Shaping a minibinder against an archaeal Rieske protein

A tryptophan, flanked by a phenylalanine and an aspartate, sits in a surface loop of the target, a Rieske domain-containing protein from Archaea. The site around it combines loops, strands and a short helical stretch. A 91-residue minibinder meets it with its second and third helices. All structures and binding effects here are computed, not measured.

The target sequence is MPRLAKVAAVEEISPGEMKSFEIDGRQILVANVEGKYYAMDALCSHDFWDLSEGTLEGNKVVCPGHAAVWNLETGTAEFDEELKPLTTYKIFVREGFVYLELD

The starting binder is GITSPADLALLAEFLRLADRYADEIWRRYLEVRRRRGSASVRTFRRIWVEINAEAYLEIKAREPPKAVRKAAMAHLIELTRAGIRRVRRLQ

Predicted starting complex, target first:
Amino acid sequence: MPRLAKVAAVEEISPGEMKSFEIDGRQILVANVEGKYYAMDALCSHDFWDLSEGTLEGNKVVCPGHAAVWNLETGTAEFDEELKPLTTYKIFVREGFVYLELD
Amino acid sequence: GITSPADLALLAEFLRLADRYADEIWRRYLEVRRRRGSASVRTFRRIWVEINAEAYLEIKAREPPKAVRKAAMAHLIELTRAGIRRVRRLQ
Repeated sequence: MPRLAKVAAVEEISPGEMKSFEIDGRQILVANVEGKYYAMDALCSHDFWDLSEGTLEGNKVVCPGHAAVWNLETGTAEFDEELKPLTTYKIFVREGFVYLELD
Repeated sequence: GITSPADLALLAEFLRLADRYADEIWRRYLEVRRRRGSASVRTFRRIWVEINAEAYLEIKAREPPKAVRKAAMAHLIELTRAGIRRVRRLQ
């Protein structure tokens, strides 16, 4: 059965912002793109680069390390070589809070 | 925005740091290219990752205000992108 994790109040992540949260031992990036929330693993391919410290461009995140461009909808990267996809998470707003669906 | 004089000074320090690392990355890339006759974008990115990790860790270790850190990281990304564009023009 999937489990719900309360992440933040909607006010904590303004449009155009993203933040990394530690949830169940995972670093998860949550981005607000024009009022729509996305969630994806925050750590790029080496577990070193936190994508939330990069740049949000539409529904894509630019990695601060390699400048790889990660799609928030699919978890896939635009890069010169194939990168392992990142996990994306179902996310929704309820009663003023942002929730993630885990496992 | 960053408006505090202390925060602006810290940001300027980080921008200078990033520029120094970017210069070193470019120098090393040109060295590889000179030695081998050519070098790819993949080679540039590999050099970038090795050196940029140090800049990233140095900035984080200073525990700067979030706005300062994000501005510094955005500059690092732009330097990476500029470098990649420069390499592509050489191809």

Each variant is built on the current lead, initially this starting binder, and compared with it. Changes are always in the binder.

With R88A, is predicted binding tightened or loosened? Seemingly neither. Arg88, on helix 3, gives up its salt bridge to the target's Asp80, and alanine makes no lasting contact. Elsewhere, binder Arg45 gains a hydrogen bond to the backbone of target His66, while binder Trp48 and Ile77 lose contact with target Gly65 and Cys63, respectively. The bridge appears dispensable, but the change is not kept.

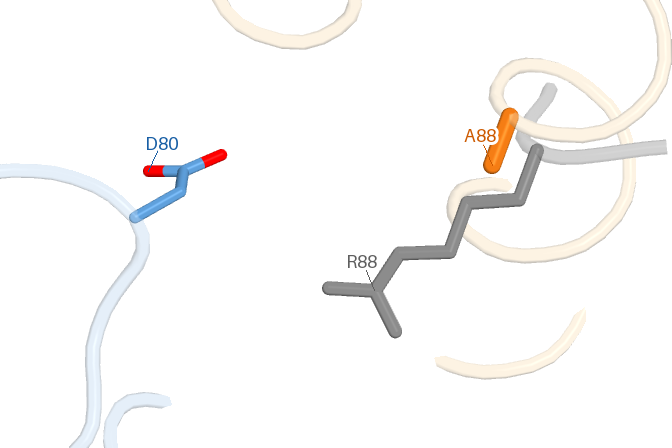
R88A beside target Asp80, with the old side chain in gray, the new one in orange and target residues in blue. Dashes in these pictures mark polar contacts in a single prediction; the text goes by what most predictions agree on, which may be fewer bonds.

What does A74Y do to predicted affinity? Lowers it. Ala74, on helix 3, only grazes the target's Thr55, and with tyrosine the binder has no reliable placement. There may be too little room for a ring.

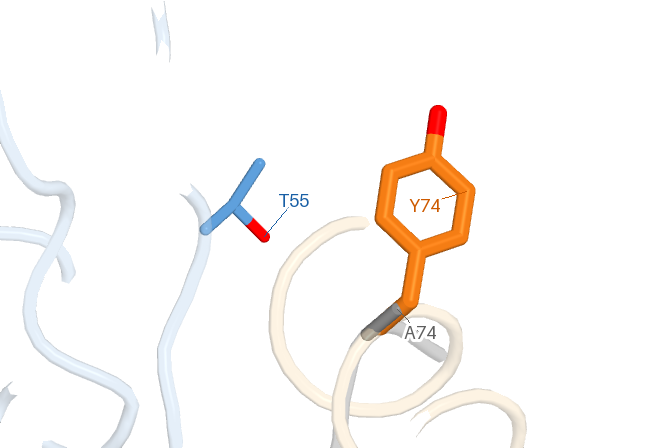
A74Y and target Thr55.

Does K60N reduce predicted affinity? Yes, it seems to. Lys60, on helix 2, just brushes the target's Glu53, yet the asparagine variant cannot be placed with confidence. A long, positive side chain may help near that acid even without close contact.

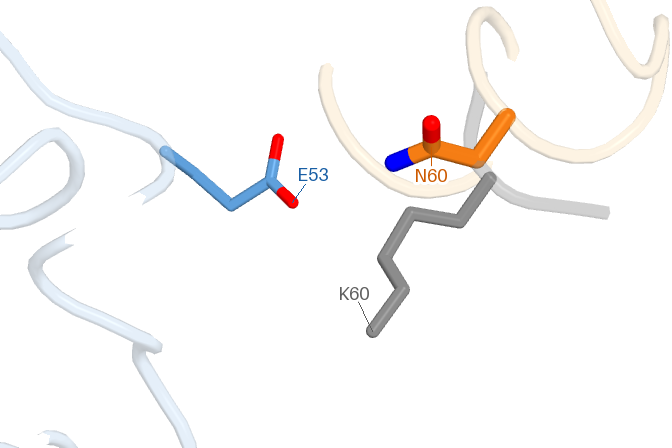
K60N and target Glu53.

Is the R45L and Y56N variant predicted to bind more strongly or more weakly than the current lead? Much more weakly, with no dependable pose. On helix 2, Arg45 lies against the target's Phe79 and pairs with Asp80, while Tyr56 rests on Phe48, Trp49 and Glu53. The pair removes both a charge and an aromatic surface, so the loss cannot be assigned to either.

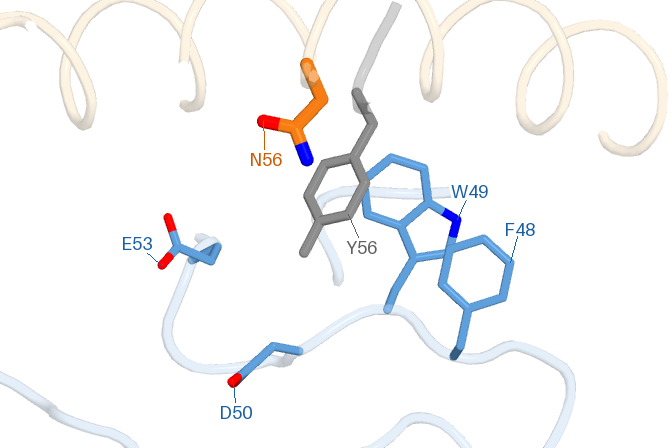
Y56N with target Phe48, Trp49, Asp50 and Glu53.

With I84A, is modelled binding tightened or loosened? Loosened, by the look of it, and the pose becomes uncertain. Ile84, on helix 3, has no persistent target contact, so the contacts do not explain this. Its bulk may support the surrounding structure.

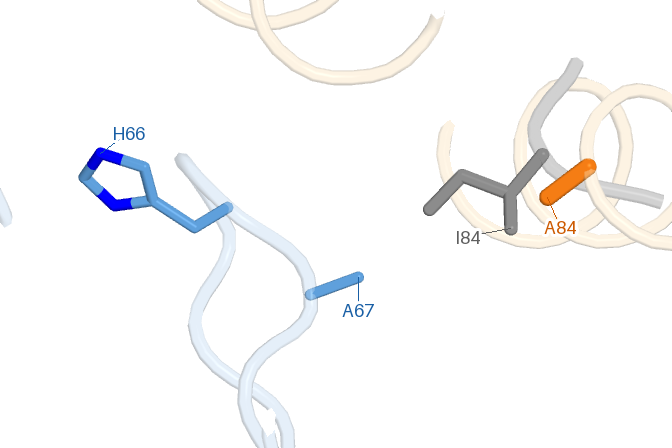
I84A near target His66 and Ala67.

What does N52K do to expected affinity? Lowers it. Asn52, on helix 2, hydrogen-bonds to the backbone of the target's Pro64, while the lysine variant has no clear binding position. A short amide probably fits against this loop better than a long, charged chain.

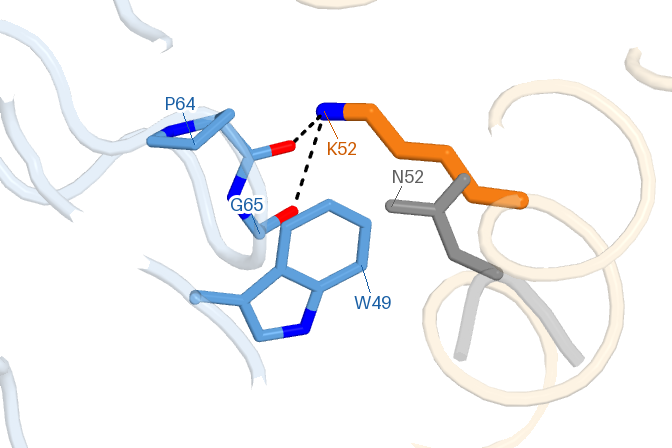
N52K with target Trp49, Pro64 and Gly65.

Does M73F reduce predicted affinity? No, affinity seems to increase. Met73, on helix 3, scarcely reaches the target's Glu53, whereas phenylalanine settles against it. The rigid ring plausibly covers the glutamate's nonpolar stem more fully. This variant becomes the current lead.

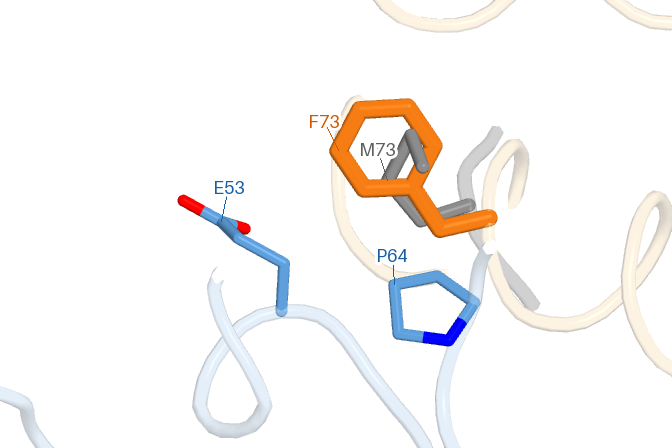
M73F with target Glu53 and Pro64.

Which better describes the R69K and R81Q variant in prediction, a stronger binder or a weaker one? A weaker one. On helix 3, Lys69 keeps the arginine's salt bridge to target Glu53 but not its packing. Gln81 loses the bridge to target Glu57 and the snug contact with Val62, only skimming Val62 and Ala67. Binder Lys70 also loses its backbone hydrogen bonds to the target. New polar contacts from binder Arg45, Tyr56 and Lys60 apparently do not compensate, and either change could be responsible.

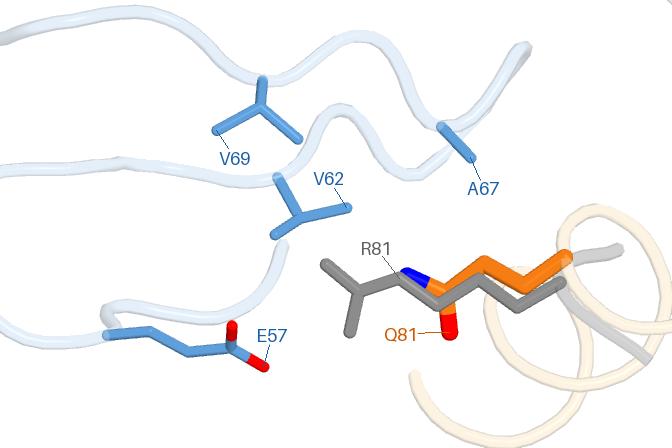
R81Q with target Glu57, Val62, Ala67 and Val69.

With K60E and K70Q, is predicted binding tightened or loosened? Greatly loosened, and no convincing pose remains. K60E puts a negative charge near the target's Glu53. K70Q, on helix 3, replaces a lysine that hydrogen-bonds to the backbone of target Ser52 and Gly54. Repulsion and lost hydrogen bonds may both contribute.

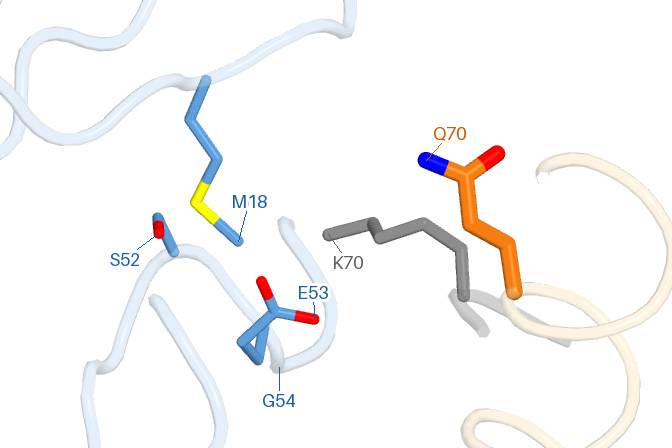
K70Q with target Met18, Ser52, Glu53 and Gly54.

What does R81W do to predicted affinity? Lowers it. Tryptophan lies against the target's Val62 and Ala67 but cannot replace the salt bridge to Glu57. Binder Lys70 gains contact with target Glu53, and binder Trp48 loses its hydrogen bond to target Gly65. Extra nonpolar surface seems a poor exchange for the charge pair.

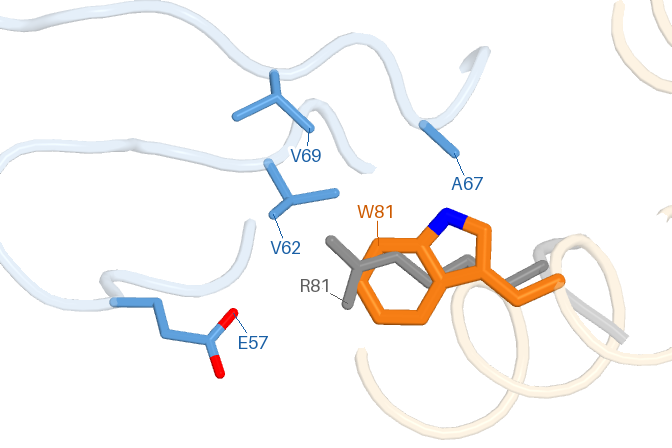
R81W with target Glu57, Val62, Ala67 and Val69.

Do A74H and I77W reduce modelled affinity? Yes, sharply, leaving the binder without a trustworthy pose. On helix 3, Ala74 is close to target Thr55, and Ile77 nestles against target Gly54, Val62, Cys63 and Pro64. Two larger side chains probably crowd this patch, though their effects cannot be separated.

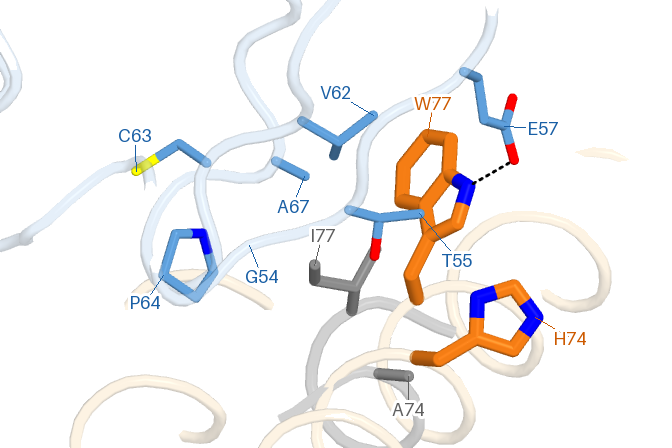
A74H and I77W with target Gly54, Thr55, Glu57, Val62, Cys63, Pro64 and Ala67.

Is the Y56F variant expected to be a stronger binder than the current lead, or a weaker one? A weaker one. In the lead, Tyr56 touches the target's Phe48, Trp49, Glu53 and Pro64 and hydrogen-bonds to the backbone of Asp50. Phenylalanine loses that bond and the Phe48 contact. The hydroxyl likely helps seat the ring.

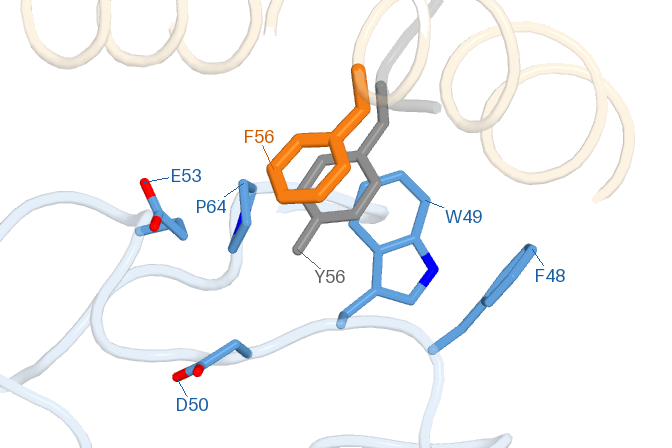
Y56F with target Phe48, Trp49, Asp50, Glu53 and Pro64.

With R81L, is predicted binding tightened or loosened? Loosened, it appears. Leucine touches target Ala67 but loses both Val62 and the bridge to Glu57. Glutamine, tryptophan and leucine all lack arginine's positive charge, which suggests that this pairing matters.

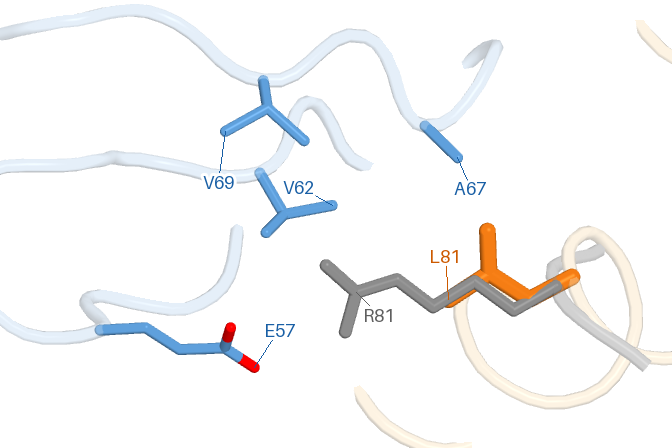
R81L with target Glu57, Val62, Ala67 and Val69.

What do R45T and W48L do to predicted affinity? Raise it greatly. On helix 2, Thr45 keeps the contact with target Phe79 without the salt bridge to Asp80. Leu48 rests on target His66, replacing tryptophan's hydrogen bond to the Gly65 backbone. Binder Lys60 now forms a salt bridge with target Glu53, Lys70 also leans on Glu53, and Phe73 reaches target Pro64, although binder Asn52 loses its bond to Pro64. Smaller side chains may let the helices seat better, but the credit belongs to the pair. Both changes enter the current lead.

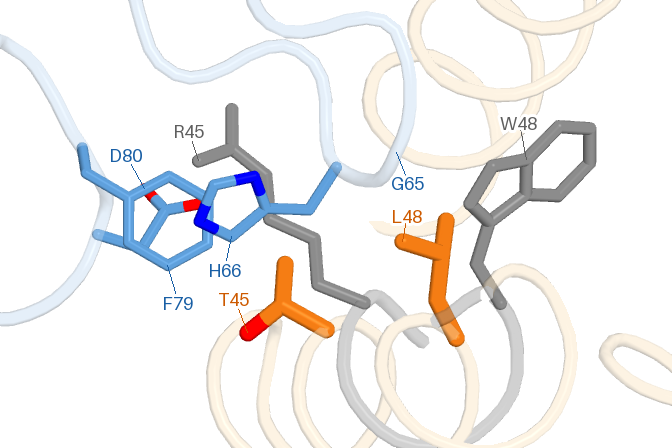
R45T and W48L with target Gly65, His66, Phe79 and Asp80.

Does I84F reduce expected affinity? No, affinity seems to rise. Ile84 at this point only grazes the target's Asp80, while phenylalanine reaches Phe79. Binder Lys70 loses its packing on target Glu53, but the new aromatic contact plausibly outweighs that. With the alanine result, this suggests that bulk is useful here. The change joins the current lead.

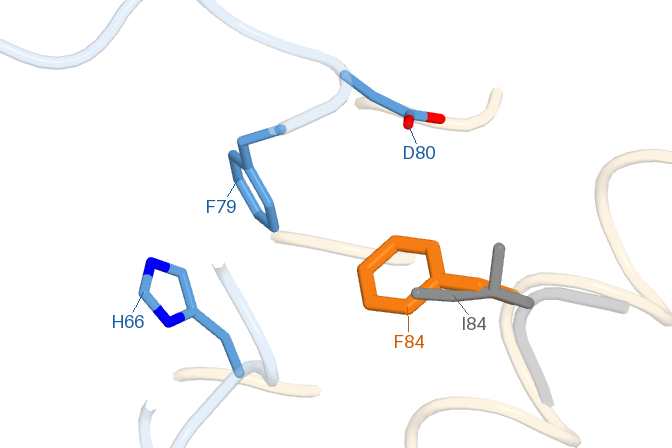
I84F with target His66, Phe79 and Asp80.

Does the L48E variant come out as a stronger or a weaker binder in the model? A far weaker one. Glutamate touches the target's His66 just as leucine does, so the contacts alone do not account for it. Partly burying a charge where a nonpolar group sits may be costly.

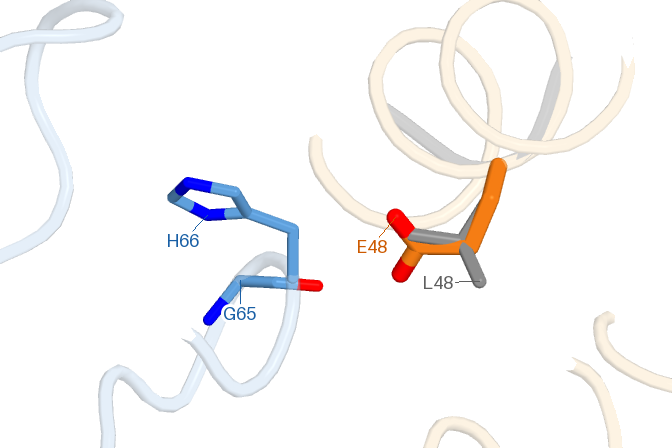
L48E with target Gly65 and His66.

With N52R and K66D, is predicted binding tightened or loosened? Much loosened, by the look of it. In the lead, Asn52 hydrogen-bonds to the backbone of target Gly65, whereas arginine only brushes Gly65 and Trp49. On helix 3, Lys66 skims target Glu17 and Lys19, and aspartate makes no lasting contact. Binder Lys70 also loses its bond to target Gly54, and Phe73 leaves target Pro64. The result echoes N52K, but K66D may share the cost.

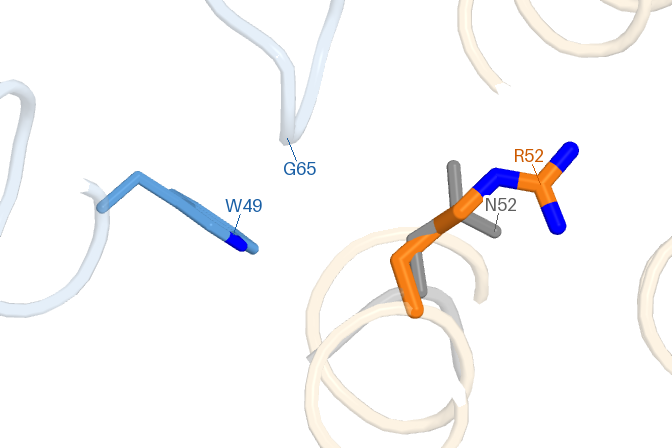
N52R with target Trp49 and Gly65.

What does K60N do to the predicted affinity of the current lead? Lowers it greatly, more than it does in the starting binder. Lys60 now has a salt bridge to target Glu53 to lose, and asparagine makes no stable contact. Binder Tyr56 also loses target Phe48, Pro64 and its hydrogen bond to Asp50. The lysine may therefore help hold that tyrosine in place.

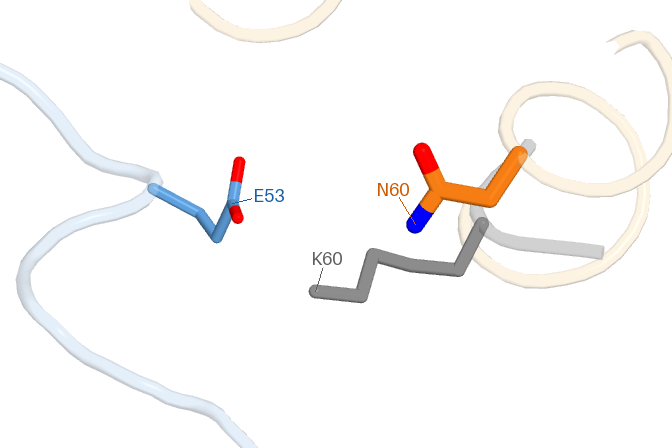
K60N and target Glu53.

The best design overall carries R45T, W48L, M73F and I84F. It is predicted to bind far better than the starting binder, with a confidently modelled interface.

Its sequence is GITSPADLALLAEFLRLADRYADEIWRRYLEVRRRRGSASVRTFTRILVEINAEAYLEIKAREPPKAVRKAAFAHLIELTRAGFRRVRRLQ

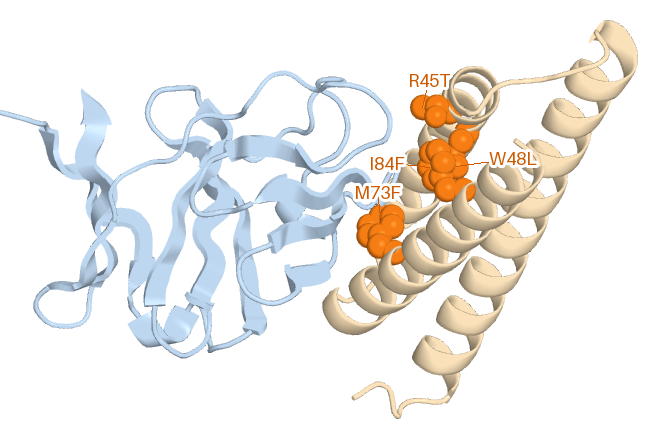
The whole final complex, with the target in pale blue, the binder in pale orange and side chains that differ from the start as orange spheres.

The predictions favor a binder that covers the target's aromatic loop residues and answers its Glu53 and Glu57 with positive charge. On helix 2, that means tyrosine at 56, with its ring against target Phe48 and Trp49 and its hydroxyl available to the Asp50 backbone. It also means lysine at 60 for target Glu53 and a short amide at 52 for the Pro64 and Gly65 backbone. Threonine at 45 and leucine at 48 are favored as a pair, against target Phe79 and His66.

On helix 3, the predictions favor phenylalanine at 73 over target Glu53 and Pro64, phenylalanine at 84 against target Phe79, and arginine at 81 for target Glu57. Binder Arg69, Lys70 and Ile77 also carry contacts, though they are changed only in pairs. Salt bridges to target Asp80 appear less important. The changes to avoid are a ring at binder position 74, an acid at 48, a long positive side chain at 52, a shrunken side chain at 84, and the loss of either Tyr56's hydroxyl or the positive charge at 60 or 81.